# Designing a minibinder against Mini-ribonuclease 3

The target is Mini-ribonuclease 3 from Bacillota.

Target sequence: MEKSVNLEKNLNDIKDRITKTYSNAQAIAMNPLALAYIGDGIYSDLIRKYLLGCGHQDVNLMTKTSINYVRASAQAQVIRVLLPELTETETRMFKRGRNTASQVPKNAAPADYRYATGFETLIGYLYLCGDLERMHELIVKSIDIINTHTS

Starting binder: SLEAKRAIAERFERHVQRLIGAFNRLTREVYESGLSEAEVDALHQQIFAEEDALFDFRTAFMERLFAGQ

Backbone model:
């Protein structure tokens, strides 16, 4: 009985942590790079879901196609187009992620890495504070921007 | 020399990252303070303004450092 209660407590604690929605204030207060870490995962997941919905079922082709959306240069292009549509808070969150990105450039455009980090920070922020309608709106526009520029 | 310029840039970037870390910690403290939403937003705007100015300074500094090649 005591072991069963301890196991149930542990499982409920894990469940709570993966299902938690944060207040707006809590999400803003997070480390921008932690927000970008989350946003990278969420954006990549939704891109994969989008490609599946287009009728793709070849995982190798889906992986190659997804790179057109998730690579830093694509994310940087998208956020530059979206900037005029962001609220003041959204702009601040993007810029905090952009400003925090720290890597010294080696082989890539440094501005693209910083802008992509900012884009992912913004997505992570919206996701964690539960503003999923706005998050989906921006991601839908992101896909449209990329599809239009590759045609 | 280009090697000397890269060494300066690397050291400067480490300092910038320490300052950004401090701005992030102060932002967290402000949001956890119990102050009103209006006060928190005003303080965060002040902290963000300094962070953004640092980014602009960093950008201009790097451009000038490498402008001569």
């Amino acid at each position: 009985m005591e072991k069963s209660v301890n196991l149930e407590k542990n499982l409920n604690d894990i469940k709570d942590r993966i299902t938690k929605t944060y207040s707006n204030a809590q999400a803003i207060a997070m480390n921008p790079l932690a927000l970008a870490y989350i946003g990278d995962g969420i954006y990549s997941d939704l891109i994969r879901k989008y490609l599946l919905g287009c009728g793709h079922q070849d995982v190798n082709l889906m992986t190659k196609t997804s790179i057109n959306y998730v690579r830093a240069s694509a994310q940087a292009q998208v956020i530059r187009v979206l900037l005029p549509e962001l609220t003041e808070t959204e702009t601040r969150m993007f810029k905090r992620g952009r400003n925090t990105a720290s890597q010294v450039p080696k082989n890539a455009a440094p501005a693209d890495y910083r802008y992509a980090t900012g884009f992912e920070t913004l997505i992570g922020y919206l996701y964690l504070c539960g503003d999923l309608e706005r998050m989906h709106e921006l991601i839908v526009k992101s896909i449209d921007i990329i599809n239009t520029h590759t045609s | 020399s280009l090697e000397a310029k890269r060494a300066i840039a690397e050291r400067f970037e480490r300092h910038v990252q320490r300052l950004i870390g401090a701005f992030n910690r102060l932002t967290r403290e402000v949001y956890e303070s119990g102050l009103s939403e209006a006060e928190v937003d005003a303080l965060h705007q002040q902290i963000f303004a300094e962070e953004d100015a640092l980014f602009d300074f960093r950008t201009a500094f790097m451009e000038r450092l490498f402008a001569g090649q």

All structures and binding outcomes described here are predicted by computer, and none has been measured in a laboratory.

## 1. E51Q+R58F

On the binder's second helix, Glu51 hydrogen-bonds to target Asn99, and Arg58 sits near the similarly charged target Arg114. What does E51Q+R58F do?

Prediction: The design comes out ahead of the start, and both replacements are kept. Gln51 rests against target Asn99 without the hydrogen bond, and Phe58 grazes target Arg114. Binder Asn24 gains a hydrogen bond to target Thr100, while binder Asp41 loses its salt bridge to target Arg92. Relief of charge repulsion may help, but neither replacement is tested alone.

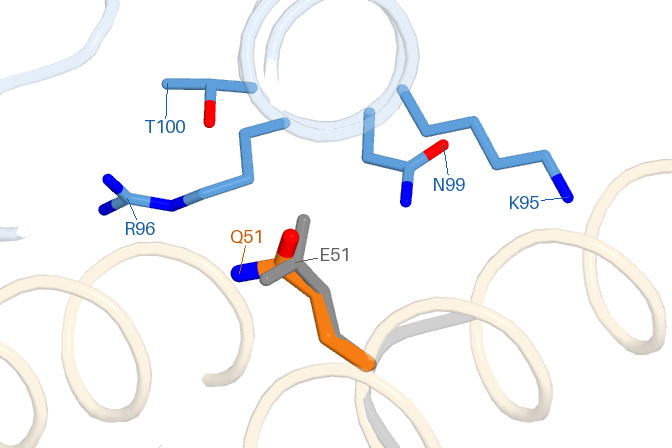
E51Q, with the old side chain in gray, the new in orange, and target Lys95, Arg96, Asn99 and Thr100 in blue. Dashes in these pictures mark polar contacts in a single prediction; some don't hold up in repeat predictions, and the text doesn't count them.

## 2. Q17V+N24A

On the binder's first helix, Gln17 hydrogen-bonds to the backbone of target Ser102. Binder Asn24 touches target Pro32 and hydrogen-bonds to target Arg96 and Thr100. How does Q17V+N24A fare?

Prediction: It falls far behind the best design so far, with no reliable placement on the target. Neither new side chain can form hydrogen bonds, a plausible cause.

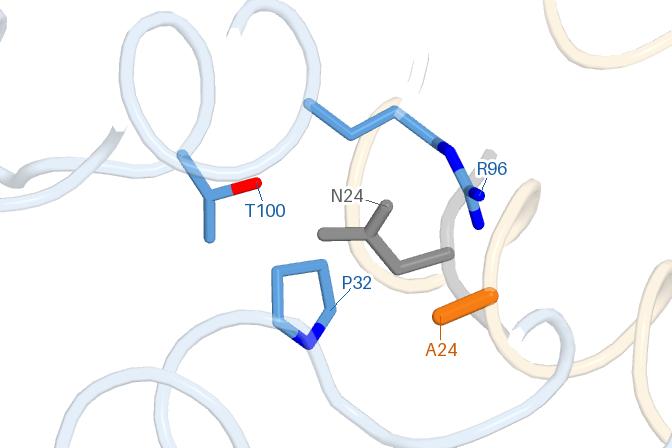
N24A beside target Pro32, Arg96 and Thr100.

## 3. N24S

The amide of binder Asn24 links target Arg96 and Thr100. What happens with N24S, which is polar but shorter?

Prediction: This design comes out far behind, and its bound position is uncertain. Serine's lone hydroxyl probably cannot span both partners.

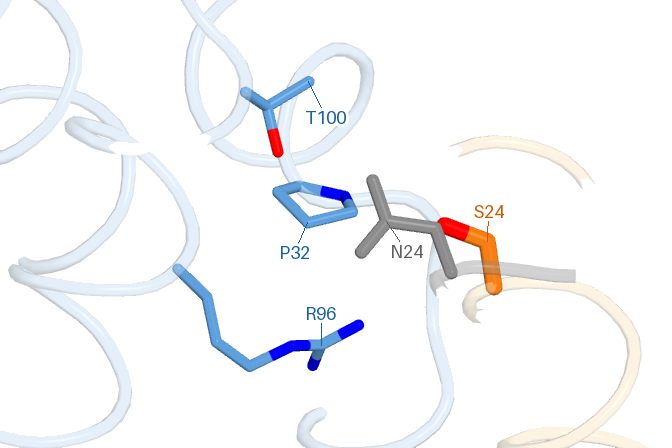
N24S with target Pro32, Arg96 and Thr100.

## 4. T27V

Thr27, on the binder's first helix, lies against target Ala29. What follows when T27V exchanges its hydroxyl for a methyl group?

Prediction: The replacement comes out ahead and joins E51Q+R58F in the best design so far. Val27 contacts target Arg96, and binder Gln51 gains a hydrogen bond to target Asn99. A nonpolar side chain may better suit the alanine and the arginine's hydrocarbon stem.

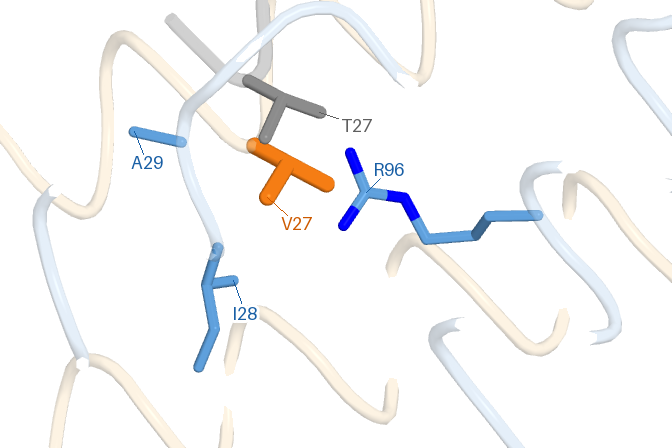
T27V near target Ile28, Ala29 and Arg96.

## 5. N24S+Y31F

Binder Asn24 bonds to target Arg96 and Thr100, while Tyr31, further along the same helix, covers target Ala25 and Ile28. Where does N24S+Y31F land?

Prediction: Far behind, without a dependable model of the complex. N24S alone has already done similar damage, so the value of the tyrosine hydroxyl remains unknown.

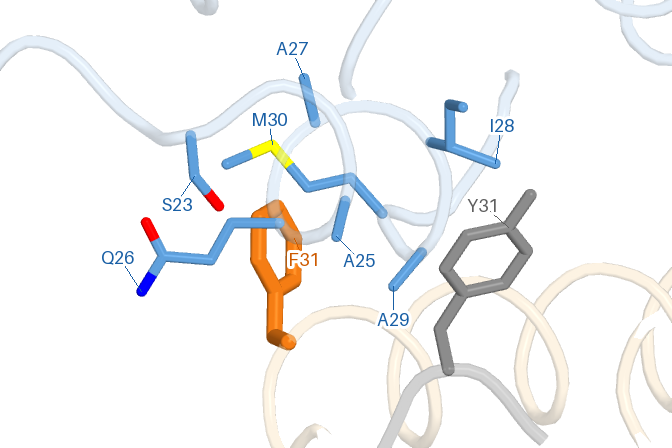
Y31F, overlaid on the earlier design's pose, near target Ala25, Gln26, Ile28 and Ala29.

## 6. E13I+Q51L

Glu13, on the binder's first helix, forms a salt bridge with target Arg114, and binder Gln51 hydrogen-bonds to target Asn99. What if E13I+Q51L makes both hydrophobic?

Prediction: The pair comes out far behind, and no convincing binding arrangement emerges. Neither side chain can keep its polar contact, though the blame cannot be divided.

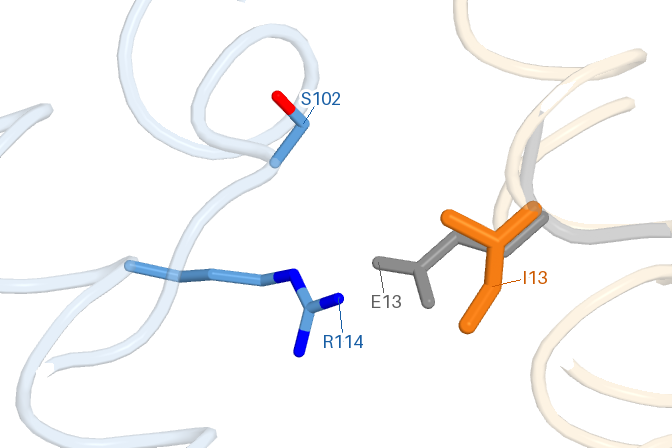
E13I, overlaid on the earlier design's pose, with target Ser102 and Arg114.

## 7. D41E+F48Y

In the best design so far, Asp41 on the second helix again pairs with target Arg92. Binder Phe48 lies across target Arg92, Lys95 and Arg96. How does D41E+F48Y compare?

Prediction: It comes out behind. Glu41 finds no lasting partner, and Tyr48 keeps target Arg92 and Arg96 but loses Lys95. The longer acid or the added hydroxyl may disturb the fit.

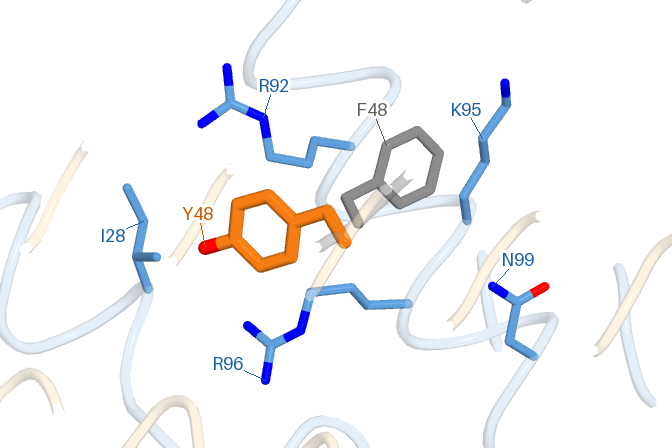
F48Y among target Ile28, Arg92, Lys95 and Arg96.

## 8. D41S+D52E

Binder Asp41 pairs with target Arg92. On the same helix, binder Asp52 forms a salt bridge with target Arg98 and a hydrogen bond with target Asn99. What does D41S+D52E do?

Prediction: It puts the design far behind. Ser41 has no stable contact, Glu52 turns to target Lys95, and binder Gln51 loses its bond to target Asn99. Side-chain length may matter at 52, although the charge lost at 41 could also be responsible.

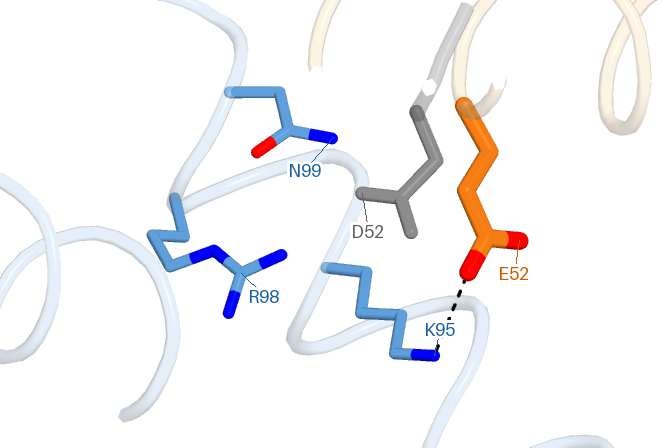
D52E with target Lys95, Arg98 and Asn99.

## 9. Q51D+D52K

Binder Gln51 and Asp52 both bond to target Asn99, and Asp52 also pairs with target Arg98. What comes of rearranging the charges with Q51D+D52K?

Prediction: The design ends up far behind and cannot be placed with confidence. A lysine facing target Lys95 and Arg98 is probably repelled, and Asp51 may contribute too.

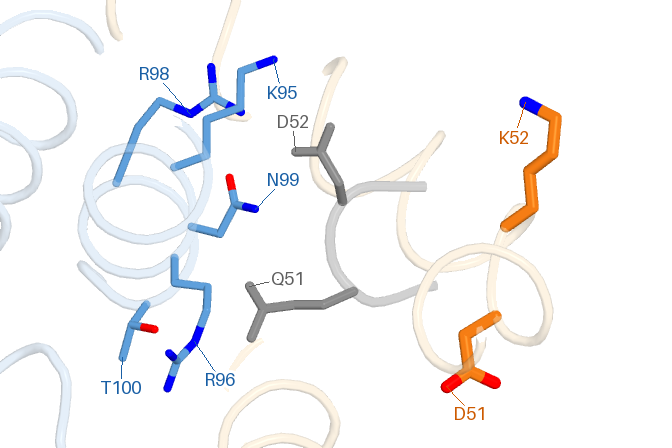
Q51D+D52K, overlaid on the earlier design's pose, near target Lys95, Arg96, Arg98 and Asn99.

## 10. N24T+V27I

Binder Asn24 and Val27 both meet target Arg96, with Asn24 also reaching target Pro32 and Thr100. How does N24T+V27I fare?

Prediction: It comes out far behind. Thr24 touches target Asn31 but makes neither of asparagine's hydrogen bonds, and binder Gln51 loses its own. Ile27 contacts target Ala29 and Arg96, which apparently does not compensate.

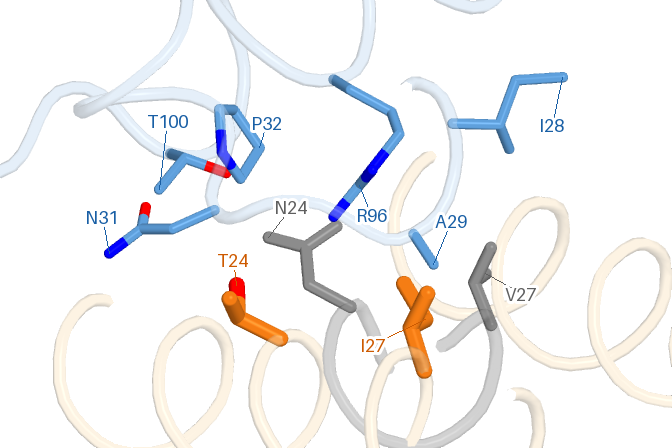
N24T+V27I beside target Ala29, Asn31, Pro32, Arg96 and Thr100.

## 11. V27D+Y31A

Binder Val27 leans on target Arg96, and binder Tyr31 on target Ala25 and Ile28. What is the effect of V27D+Y31A?

Prediction: The design trails far behind, despite new salt bridges from binder Asp27 to target Arg96 and binder Asp52 to target Lys95. Ala31 hardly reaches the target, and binder Gln51 loses its hydrogen bond. Lost nonpolar packing may outweigh the added charge pairs.

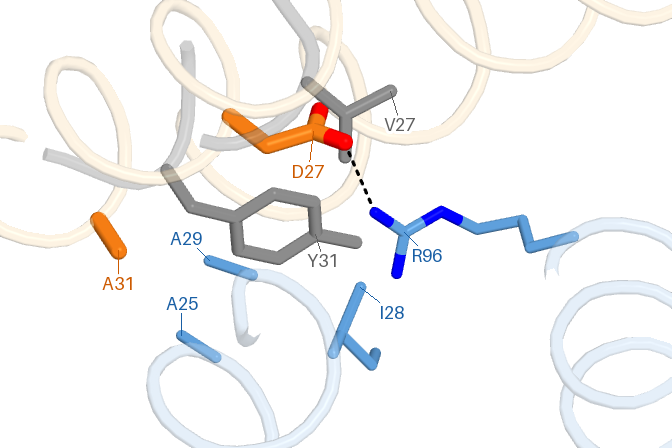
V27D+Y31A with target Ala25, Ile28, Ala29 and Arg96.

## 12. F55Y

Phe55, on the binder's second helix, sits against target Arg98, Asn99 and Arg114. What does the added hydroxyl of F55Y change?

Prediction: Tyrosine comes out behind. It touches the same residues, and binder Asp52 gains a salt bridge to target Arg92, so the contacts do not explain the setback.

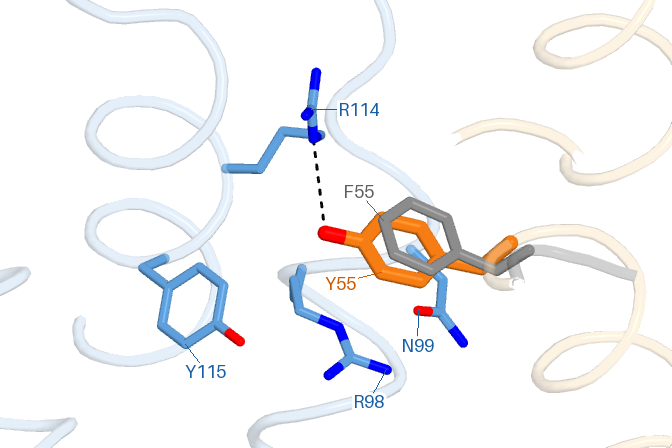
F55Y near target Arg98, Asn99, Arg114 and Tyr115.

## 13. H44M+Q51N

His44, on the binder's second helix, touches target Arg92 and hydrogen-bonds to target Arg96. Binder Gln51 bonds to target Asn99. Where does H44M+Q51N land?

Prediction: Far behind, even with new contacts from the binder's first helix to target Ser102, Val104 and Pro105. Asn51 keeps the hydrogen bond while Met44 has no consistent contact, which suggests, without proving, that losing histidine is costly.

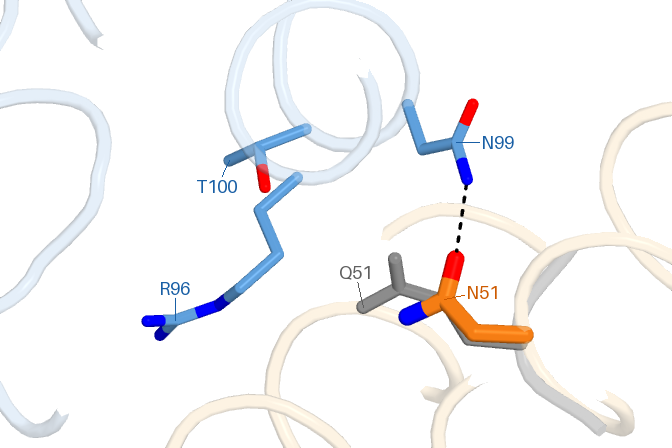
Q51N with target Arg96, Asn99 and Thr100.

## 14. R28L+Y31K

On the binder's first helix, Arg28 contacts target Ala29, and Tyr31 covers target Ala25 and Ile28. How does R28L+Y31K compare?

Prediction: This pair comes out far behind. Leu28 only brushes target Ala29, Lys31 lies along target Ala25 and Ala29, and binder Gln51 loses its hydrogen bond. A flexible, charged chain may cover this nonpolar patch less well than a ring.

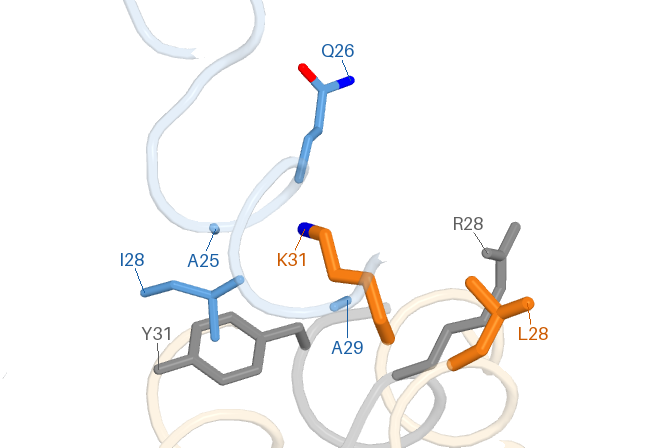
R28L+Y31K beside target Ala25, Gln26, Ile28 and Ala29.

## 15. E13L+Q51F

Binder Glu13 pairs with target Arg114, and binder Gln51 bonds to target Asn99. What happens with E13L+Q51F?

Prediction: The design comes out far behind, and the binder shifts. Leu13 meets target Ser102, Gln103 and Val104, but Phe51 finds no stable partner. Despite gains at target Lys95 and Arg96, binder Asp52 loses its bond to target Asn99 and binder Phe55 leaves target Arg98. Disrupted polar contacts are a likely cause.

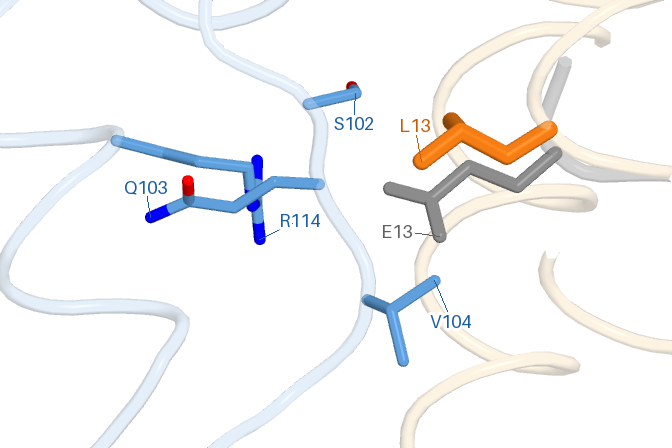
E13L near target Ser102, Gln103, Val104 and Arg114.

## 16. Q45I+D52W

Gln45, on the binder's second helix, hydrogen-bonds to target Arg92, while binder Asp52 engages target Arg98 and Asn99. What does Q45I+D52W do?

Prediction: It leaves the design far behind, with no trustworthy bound structure. Both replacements put hydrophobic bulk against a positively charged surface, probably a poor match.

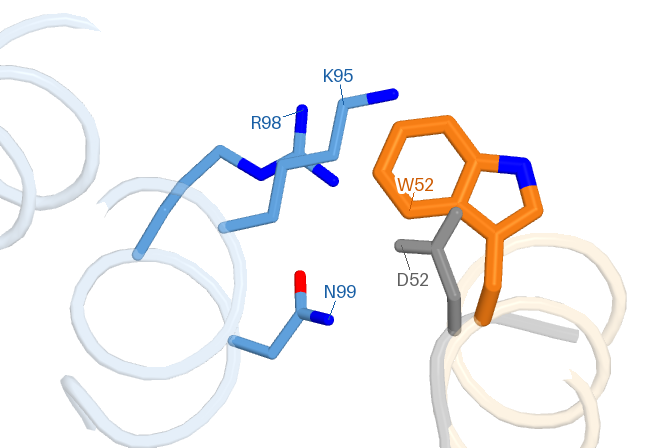
D52W, overlaid on the earlier design's pose, with target Lys95, Arg98 and Asn99.

## 17. I20Q+F55Y

Ile20, on the binder's first helix, touches target Asn99 and Thr100. Binder Phe55 touches target Arg98, Asn99 and Arg114. How does I20Q+F55Y fare?

Prediction: The pair comes out ahead, and both are carried forward. Gln20 contacts target Asn99, and Tyr55 contacts target Arg98 and Asn99. Binder Asp52 gains a salt bridge to target Arg92 and binder Phe58 settles against target Arg114, though binder Gln51 loses its hydrogen bond. Only I20Q separates this from design 12, so glutamine helps, at least alongside Tyr55. Its amide may suit these polar surroundings.

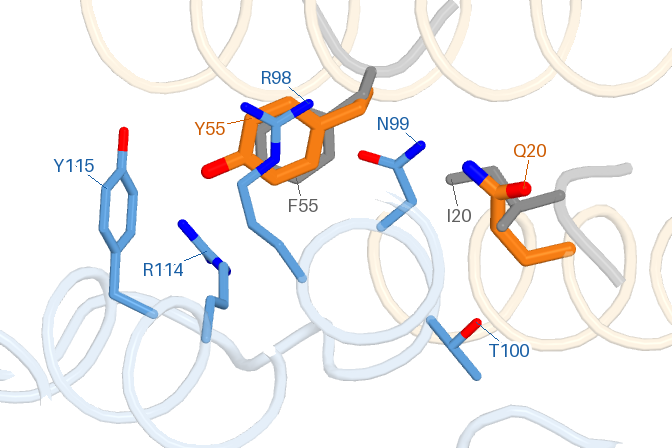
I20Q+F55Y among target Arg98, Asn99, Thr100 and Arg114.

## 18. H44W+Q51E

Binder His44 now only skims target Ala29, as binder Gln51 does target Arg96 and Asn99. What follows from H44W+Q51E?

Prediction: The design falls far behind. Trp44 reaches target Ile28 and Thr89, and Glu51 forms a salt bridge with target Arg96, but the binder moves. Its Gln20 leaves target Asn99, and its Asn24 loses target Pro32 and Thr100. The new contacts seem to displace more valuable ones.

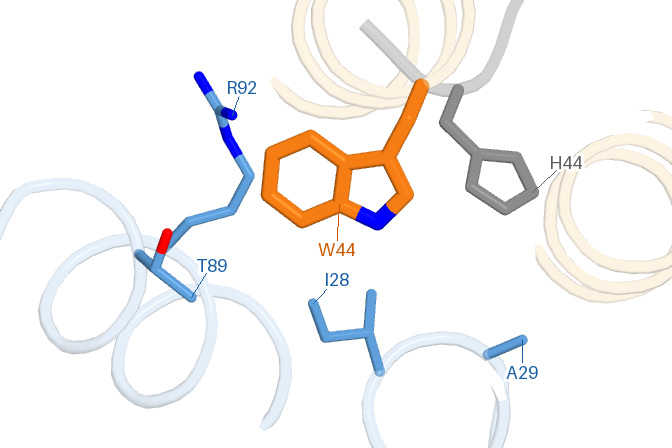
H44W with target Ile28, Ala29, Thr89 and Arg92.

## 19. N24S

Binder Asn24 still touches target Pro32 and bonds to target Arg96 and Thr100. What does N24S do with I20Q+F55Y in place?

Prediction: It comes out behind and is not kept, though the gap is smaller than in design 3. Ser24 makes only faint contact with those three residues, consistent with being too short.

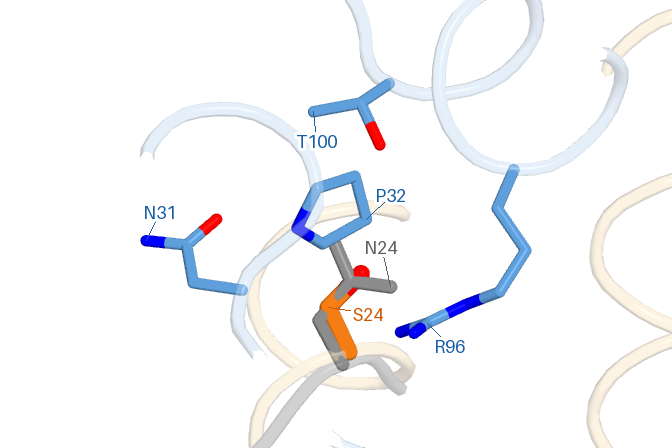
N24S beside target Asn31, Pro32, Arg96 and Thr100.

## The overall best design

Design 17, carrying I20Q+T27V+E51Q+F55Y+R58F, comes out far ahead of the start in the prediction, with a confidently modelled interface.

Final binder: SLEAKRAIAERFERHVQRLQGAFNRLVREVYESGLSEAEVDALHQQIFAEQDALYDFFTAFMERLFAGQ

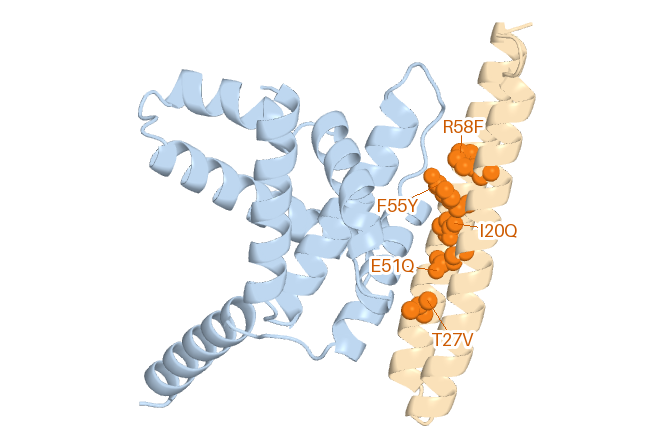
The final complex, with the target pale blue, the binder pale orange and side chains that differ from the start as orange spheres.

## What this target wants from a binder

On the binder's first helix, the predictions most clearly favor Asn24, whose amide links target Arg96 and Thr100. They also favor nonpolar Val27 near target Ala29 and, alongside binder Tyr55, polar Gln20 against target Asn99. Paired replacements suggest keeping a ring at binder position 31, over target Ala25 and Ala29, and glutamate at 13, which finishes against target Ser102 and Gln103.

On the second helix, the favored design lays rings against target arginines: binder Phe48 on Arg92 and Arg96, binder Tyr55 on Arg98, and binder Phe58 on Arg114. It has neutral glutamine at 51 and a short acid at 52, which engages target Arg92 and Asn99. These preferences rest mostly on paired replacements and are less certain individually.

The predictions argue against shrinking binder Asn24, placing positive charge beside the target's arginines, and trading the polar residues at binder positions 13, 44, 45, 51 and 52 for hydrophobic ones. Even an added salt bridge is no assurance of better predicted binding when existing contacts give way.